Side-chain substitutions in a minibinder against archaeal VapC

A loop tyrosine stands out at this site on the archaeal tRNA(fMet)-specific endonuclease VapC, because both helix 1 and helix 3 of the 76-residue starting minibinder meet it. All structures and binding effects described here are computed rather than measured, so experiments could tell a different story.

Target sequence: MIAIDTGVWIEYINIRGAFHPQAKAIVDSVNSGEATAVLTPLTLAEIYYVAERVYREVYMPPRSEEQAKKLYDFVYYHPHVEIKPLEYELCLKAATIKSRYNIAFSDCFLLALSEQENSTVLFKNIEGEMKQNIKELTKHYNLKFLENYS

Starting binder: MRKLTDEEIEAFLDEKEDEFLREVADKEPDEVPAIVDRLEVEWMAEIGDQDPRLAVALRFLLHDFKYFYPVLARAQ

Predicted starting complex, target first:
Amino acid sequence: MIAIDTGVWIEYINIRGAFHPQAKAIVDSVNSGEATAVLTPLTLAEIYYVAERVYREVYMPPRSEEQAKKLYDFVYYHPHVEIKPLEYELCLKAATIKSRYNIAFSDCFLLALSEQENSTVLFKNIEGEMKQNIKELTKHYNLKFLENYS
Amino acid sequence: MRKLTDEEIEAFLDEKEDEFLREVADKEPDEVPAIVDRLEVEWMAEIGDQDPRLAVALRFLLHDFKYFYPVLARAQ
Repeated sequence: MIAIDTGVWIEYINIRGAFHPQAKAIVDSVNSGEATAVLTPLTLAEIYYVAERVYREVYMPPRSEEQAKKLYDFVYYHPHVEIKPLEYELCLKAATIKSRYNIAFSDCFLLALSEQENSTVLFKNIEGEMKQNIKELTKHYNLKFLENYS
Repeated sequence: MRKLTDEEIEAFLDEKEDEFLREVADKEPDEVPAIVDRLEVEWMAEIGDQDPRLAVALRFLLHDFKYFYPVLARAQ
């Protein structure tokens, strides 16, 4: 089981991305059923909005919006992707993570989910607030980054 | 070749999407990736050295046909 962040799904659609081969390898393993991906409704929503921004670089509306929805639907209906509900304990853990590390809420929920599911958690690259806390976060979470496999 | 307008690019992509849908209309989802691989060869040869934006847009679309369509078709 792999908790997969928005940036990985976006790198999958962004065929010009620096880490597209790495993202493709992970999503290929999910497509085959060799791995199961987990994420939250916050990650799912973020996937649409970030995907539409990427598709605007190559398409005009309404195609940019239509393709972003196709990625959203691909993730939502995927037989090897599980969208976990935001239950009481998950939300409380995510809030604690936010309070300690001040990383984006979607990342807080994904880290909390990875702990709940006893899974790895995969991001594209180390960013901003996460970078400042990476040593501590690595002690508590099985963090992986696409940028470490280039 | 002259640069295409945004509208010309979108019309081309519409035409290719219609062609793709006709090619896969009576196919099982697991047959779709091989069909897309063939269409990629044909379509990249067809567009040649035209507008680089068209080539990029078409590669994005082919990627989405190959990987999204089979999952979404099964979900129906």

That tyrosine is target Y59. Binder helix 1 also meets target M60, R63 and K70, mostly through acidic side chains. Helix 3 runs along a more hydrophobic surface that includes target Y12, I13, I15, Y55, L71 and F74. Each candidate is made from the working design, meaning the best one so far, and is compared with it.

1. L13->M, in binder helix 1, is predicted to bind worse. Methionine lies against target Y59 and R63 as leucine does. Elsewhere, binder F60 gains contact with Y59, while binder Y67 loses its hydrogen bond and packing with target K24. That loss, or methionine's greater flexibility, may account for the cost. Leucine stays.

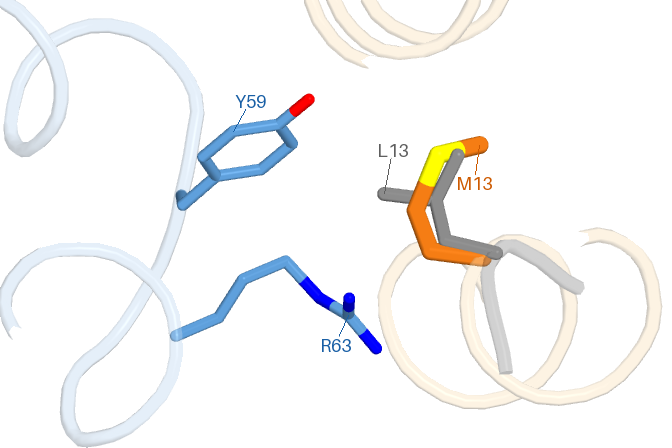
Binder L13->M beside target Y59 and R63, with the old side chain in gray, the new one in orange and target residues in blue. Throughout, dashed lines are the polar contacts of just the one model drawn; the description keeps to bonds found in a majority of the models.

2. F68->D, in helix 3, is expected to hurt badly. The phenylalanine sits among target I13, K70, L71 and F74, and with aspartate the model finds no reliable placement for the binder. Burying a charge in this largely nonpolar patch is probably too costly, even with K70 nearby. The substitution is dropped.

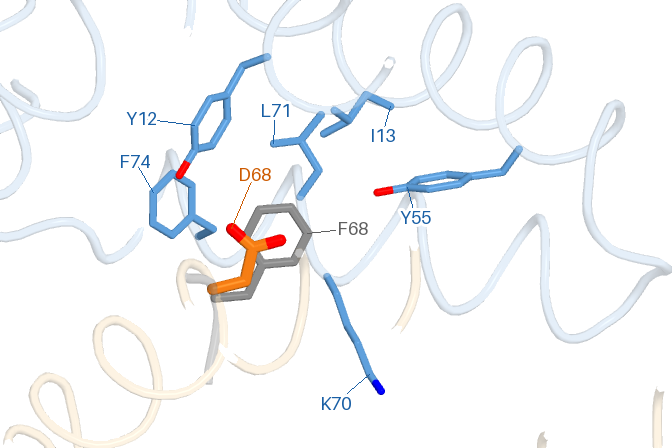
Binder F68->D laid onto the earlier design's pose, with target I13, K70, L71 and F74.

3. With F60->W in helix 3, predicted affinity decreases. Phenylalanine touches target N14, I15, Y55 and V58. Tryptophan trades N14 and I15 for V54 and Y59 and hydrogen bonds to the target I13 backbone, while binder Y67 loses its hydrogen bond to target K24. The larger ring may fit less comfortably despite its new contacts, and F60 is retained.

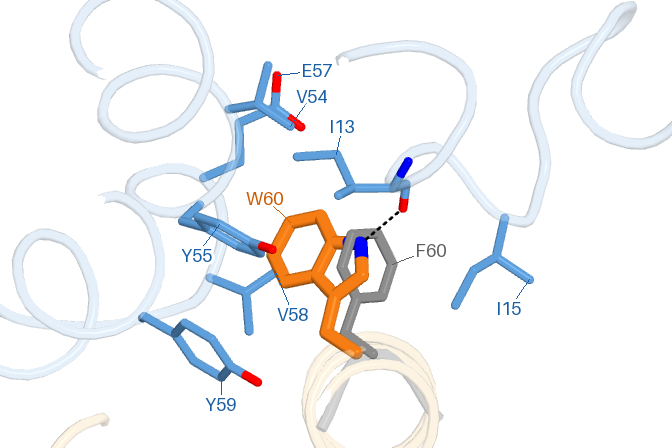
Binder F60->W among target I13, I15, V54, Y55, V58 and Y59.

4. H63->F, in helix 3, is predicted to bind far better. Histidine rests against target Y12 and I15 and hydrogen bonds to the Y12 backbone. Phenylalanine gives up that bond, keeps both neighbours and also reaches target H20. A nonpolar ring plausibly suits this aromatic and aliphatic surface better, and it is easier to take out of water. This candidate becomes the working design.

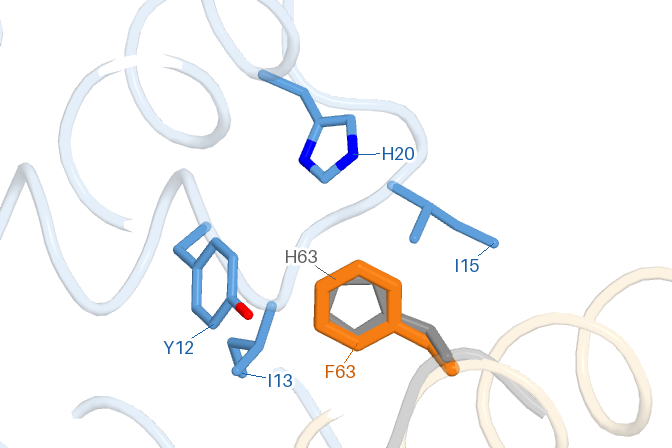
Binder H63->F with target Y12, I13, I15 and H20.

5. L72->G, late in helix 3, makes the design less likely to bind, by the model. Leucine leans on target D73, whereas glycine holds no lasting contact. The binder also loses E17's salt bridge to target K70 and V71's contact with target H78. Removing the side chain and loosening the helix could both contribute, and L72 is kept.

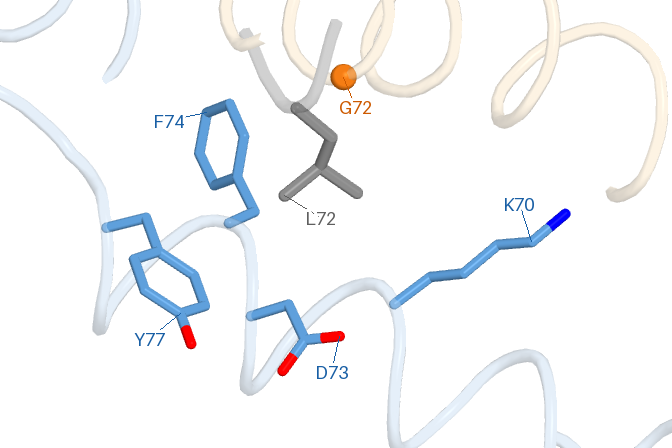
Binder L72->G near target K70, D73, F74 and Y77.

6. L13->P, in helix 1, is predicted to be very harmful. Proline still touches target Y59 and R63, and even adds a backbone hydrogen bond to R63. However, binder D6 loses contact with target M60, binder E10 loses its hydrogen bond to the M60 backbone, and binder D14 ends up near the like charge of target E66. Proline lacks the amide hydrogen that a helix relies on, so it probably distorts this stretch. The working design is unchanged.

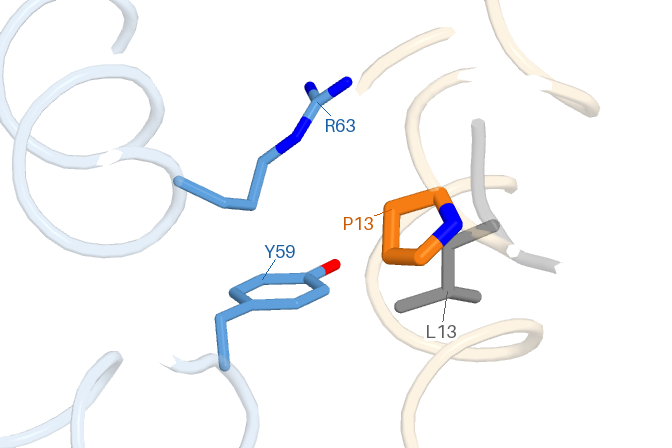
Binder L13->P next to target Y59 and R63.

7. D14->N, in helix 1, leaves predicted affinity about the same. The salt bridge to target R63 becomes a neutral hydrogen bond. Binder E10 and E17 also pair with that arginine, which may make the charge at position 14 dispensable. With no clear gain, aspartate stays.

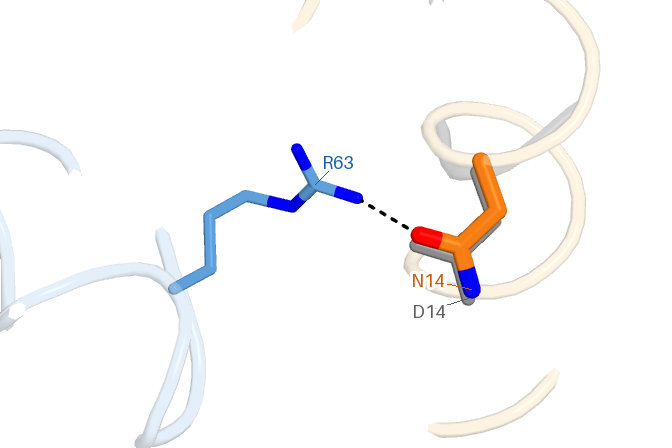
Binder D14->N facing target R63.

8. F68->L, in helix 3, is expected to help. In the working design, the ring contacts target Y12, I13, K70, L71 and F74, and leucine keeps only I13, L71 and F74. Other binder residues pick up contacts: F60 with target R16, F63 with target I13, and L72 with target F74. A smaller side chain that is still hydrophobic may let the whole helix settle more snugly. L68 is carried forward alongside F63.

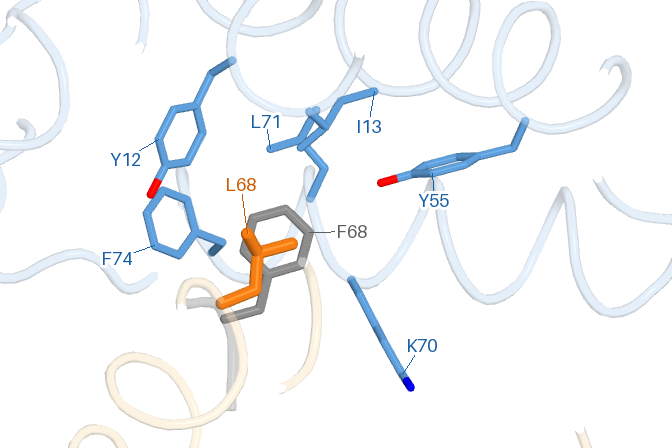
Binder F68->L among target Y12, I13, K70, L71 and F74.

9. D14->S, in helix 1, is predicted to be harmless but no improvement. Serine only grazes target R63, so the salt bridge is gone, and binder E10 also loses its hold on target M60. As with asparagine, the result suggests that little depends on this particular ion pair. The working design keeps D14.

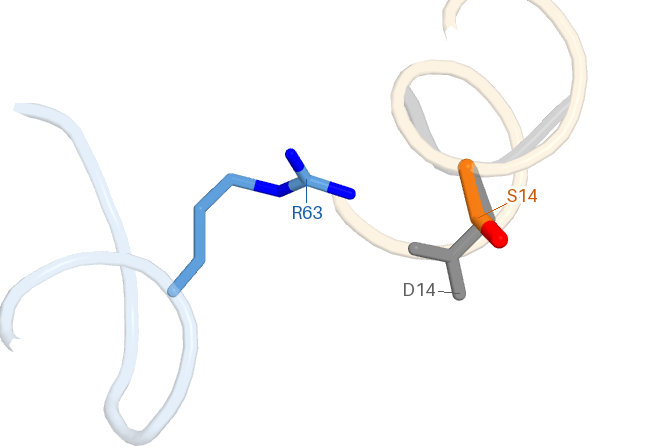
Binder D14->S beside target R63.

10. For L72->F, in helix 3, the model predicts weaker binding. Leucine now touches target D73 and F74, while phenylalanine keeps D73 and exchanges F74 for Y77. The rigid ring may be less able to tuck against the hydrophobic patch around F74. Leucine remains in place.

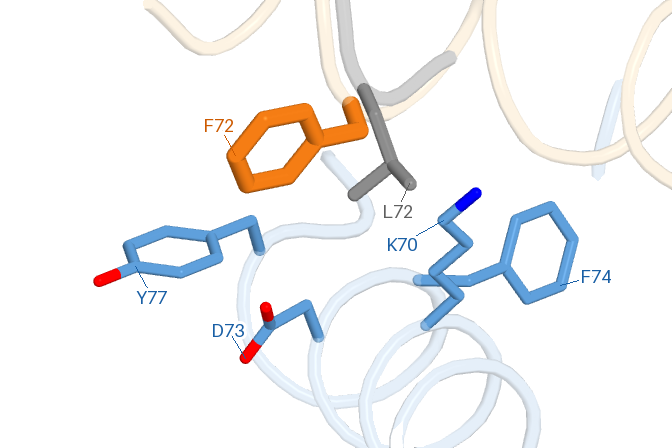
Binder L72->F with target D73, F74 and Y77.

11. E17->A, in helix 1, is expected to make little difference. Glutamate forms salt bridges with target R63 and K70, whereas alanine hardly reaches R63. Ion pairs near solvent often yield little net energy, because both partners are already well hydrated, and that may apply here. The substitution is not adopted.

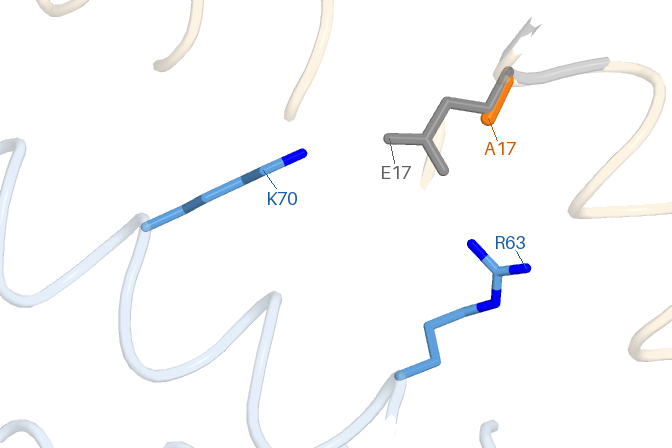
Binder E17->A near target R63 and K70.

12. After D64->E in helix 3, predicted affinity is essentially unchanged. Either acid hydrogen bonds to target Q67 and forms a salt bridge with target K70. The longer glutamate also lies along K70, though its extra flexibility may offset that contact. D64 stays.

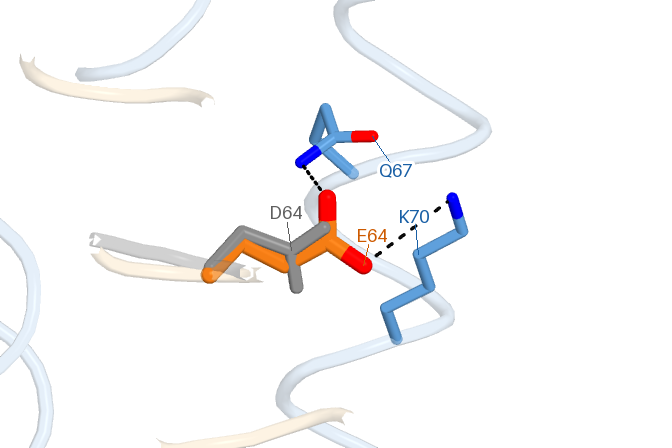
Binder D64->E with target Q67 and K70.

13. L13->E, in helix 1, leaves the design far less likely to bind, by the model. Leucine's packing against target Y59 and R63 gives way to a complex too uncertain to read contacts from. An acid near arginine might look attractive, but binder E10, D14 and E17 already surround R63. Another one probably crowds like charges together while removing nonpolar cover from Y59. The candidate is set aside.

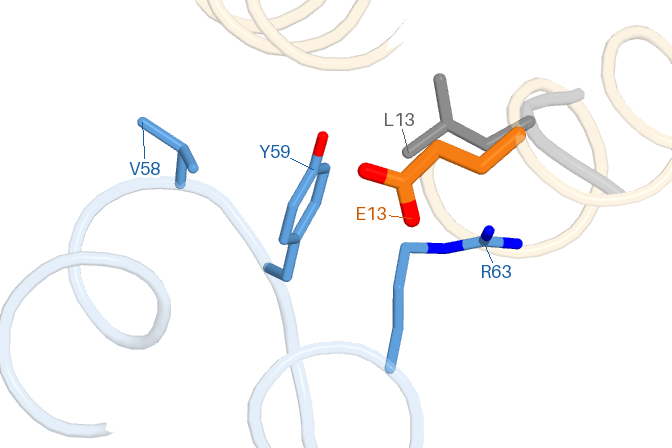
Binder L13->E laid onto the earlier design's pose, with target V58, Y59 and R63.

14. F60->V, in helix 3, is predicted to bind about as well as the working design. Valine keeps target I15, Y55 and V58, gives up N14 and R16, and adds Y59. The shared hydrophobic contacts appear to be enough without an aromatic ring. Since nothing is clearly gained, F60 remains.

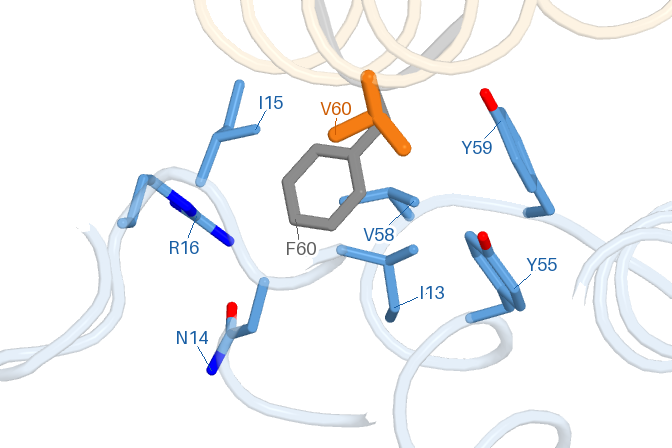
Binder F60->V among target N14, I15, R16, Y55, V58 and Y59.

15. With F60->E, in helix 3, predicted affinity falls sharply. Phenylalanine nestles among target N14, I15, R16, Y55 and V58, but the glutamate variant has no dependable bound arrangement. Given that valine is tolerated, the likely problem is a charge in nonpolar surroundings more than the loss of the ring. Phenylalanine is retained.

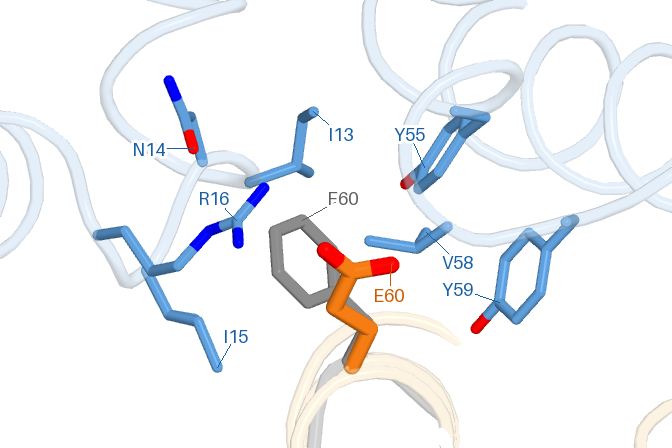
Binder F60->E laid onto the earlier design's pose, with target N14, I15, R16, Y55 and V58.

16. L13->I, in helix 1, is expected to be roughly neutral. Isoleucine keeps target R63 but loses Y59, and binder D64 loses its salt bridge to target K70. A branched hydrophobic side chain of the same size seems sufficient, even without direct contact to the tyrosine. L13 stays.

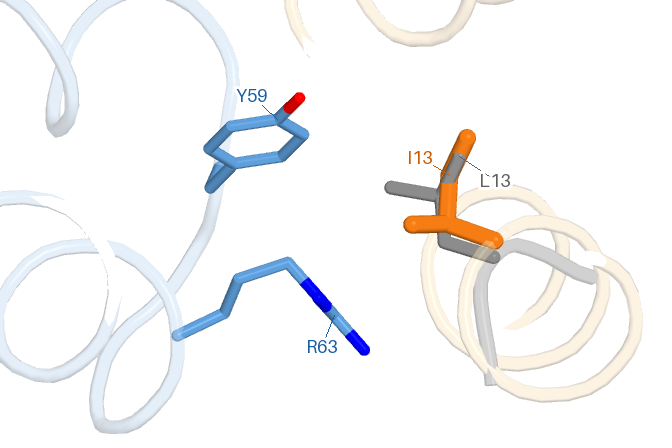
Binder L13->I beside target Y59 and R63.

The best design overall carries H63->F and F68->L. It is predicted to bind far better than the starting binder, and its interface is modelled with confidence.

Final binder: MRKLTDEEIEAFLDEKEDEFLREVADKEPDEVPAIVDRLEVEWMAEIGDQDPRLAVALRFLLFDFKYLYPVLARAQ

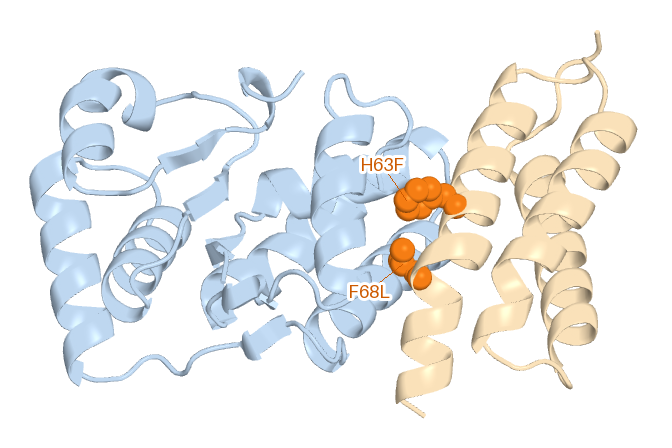
The whole final complex, with the target in pale blue, the binder in pale orange and the substituted side chains F63 and L68 as orange spheres.

For this target, the predictions favor a well-fitted hydrophobic face on binder helix 3. Position 63 does much better with phenylalanine than histidine against target Y12, I13, I15 and H20. Bigger is not always better: leucine is preferred to phenylalanine at 68, facing target I13, L71 and F74, and to both phenylalanine and glycine at 72. Position 60, against target I15, Y55 and V58, accepts phenylalanine or valine but fares worse with tryptophan. On helix 1, position 13 favors leucine or isoleucine over methionine beside target R63.

The charged positions tested are more forgiving in the model. Binder D14 and E17 can each lose their charge, although they were never changed together, and position 64 takes either acid opposite target Q67 and K70. The predictions argue most strongly against an acid at hydrophobic positions 13, 60 or 68, and against proline at position 13.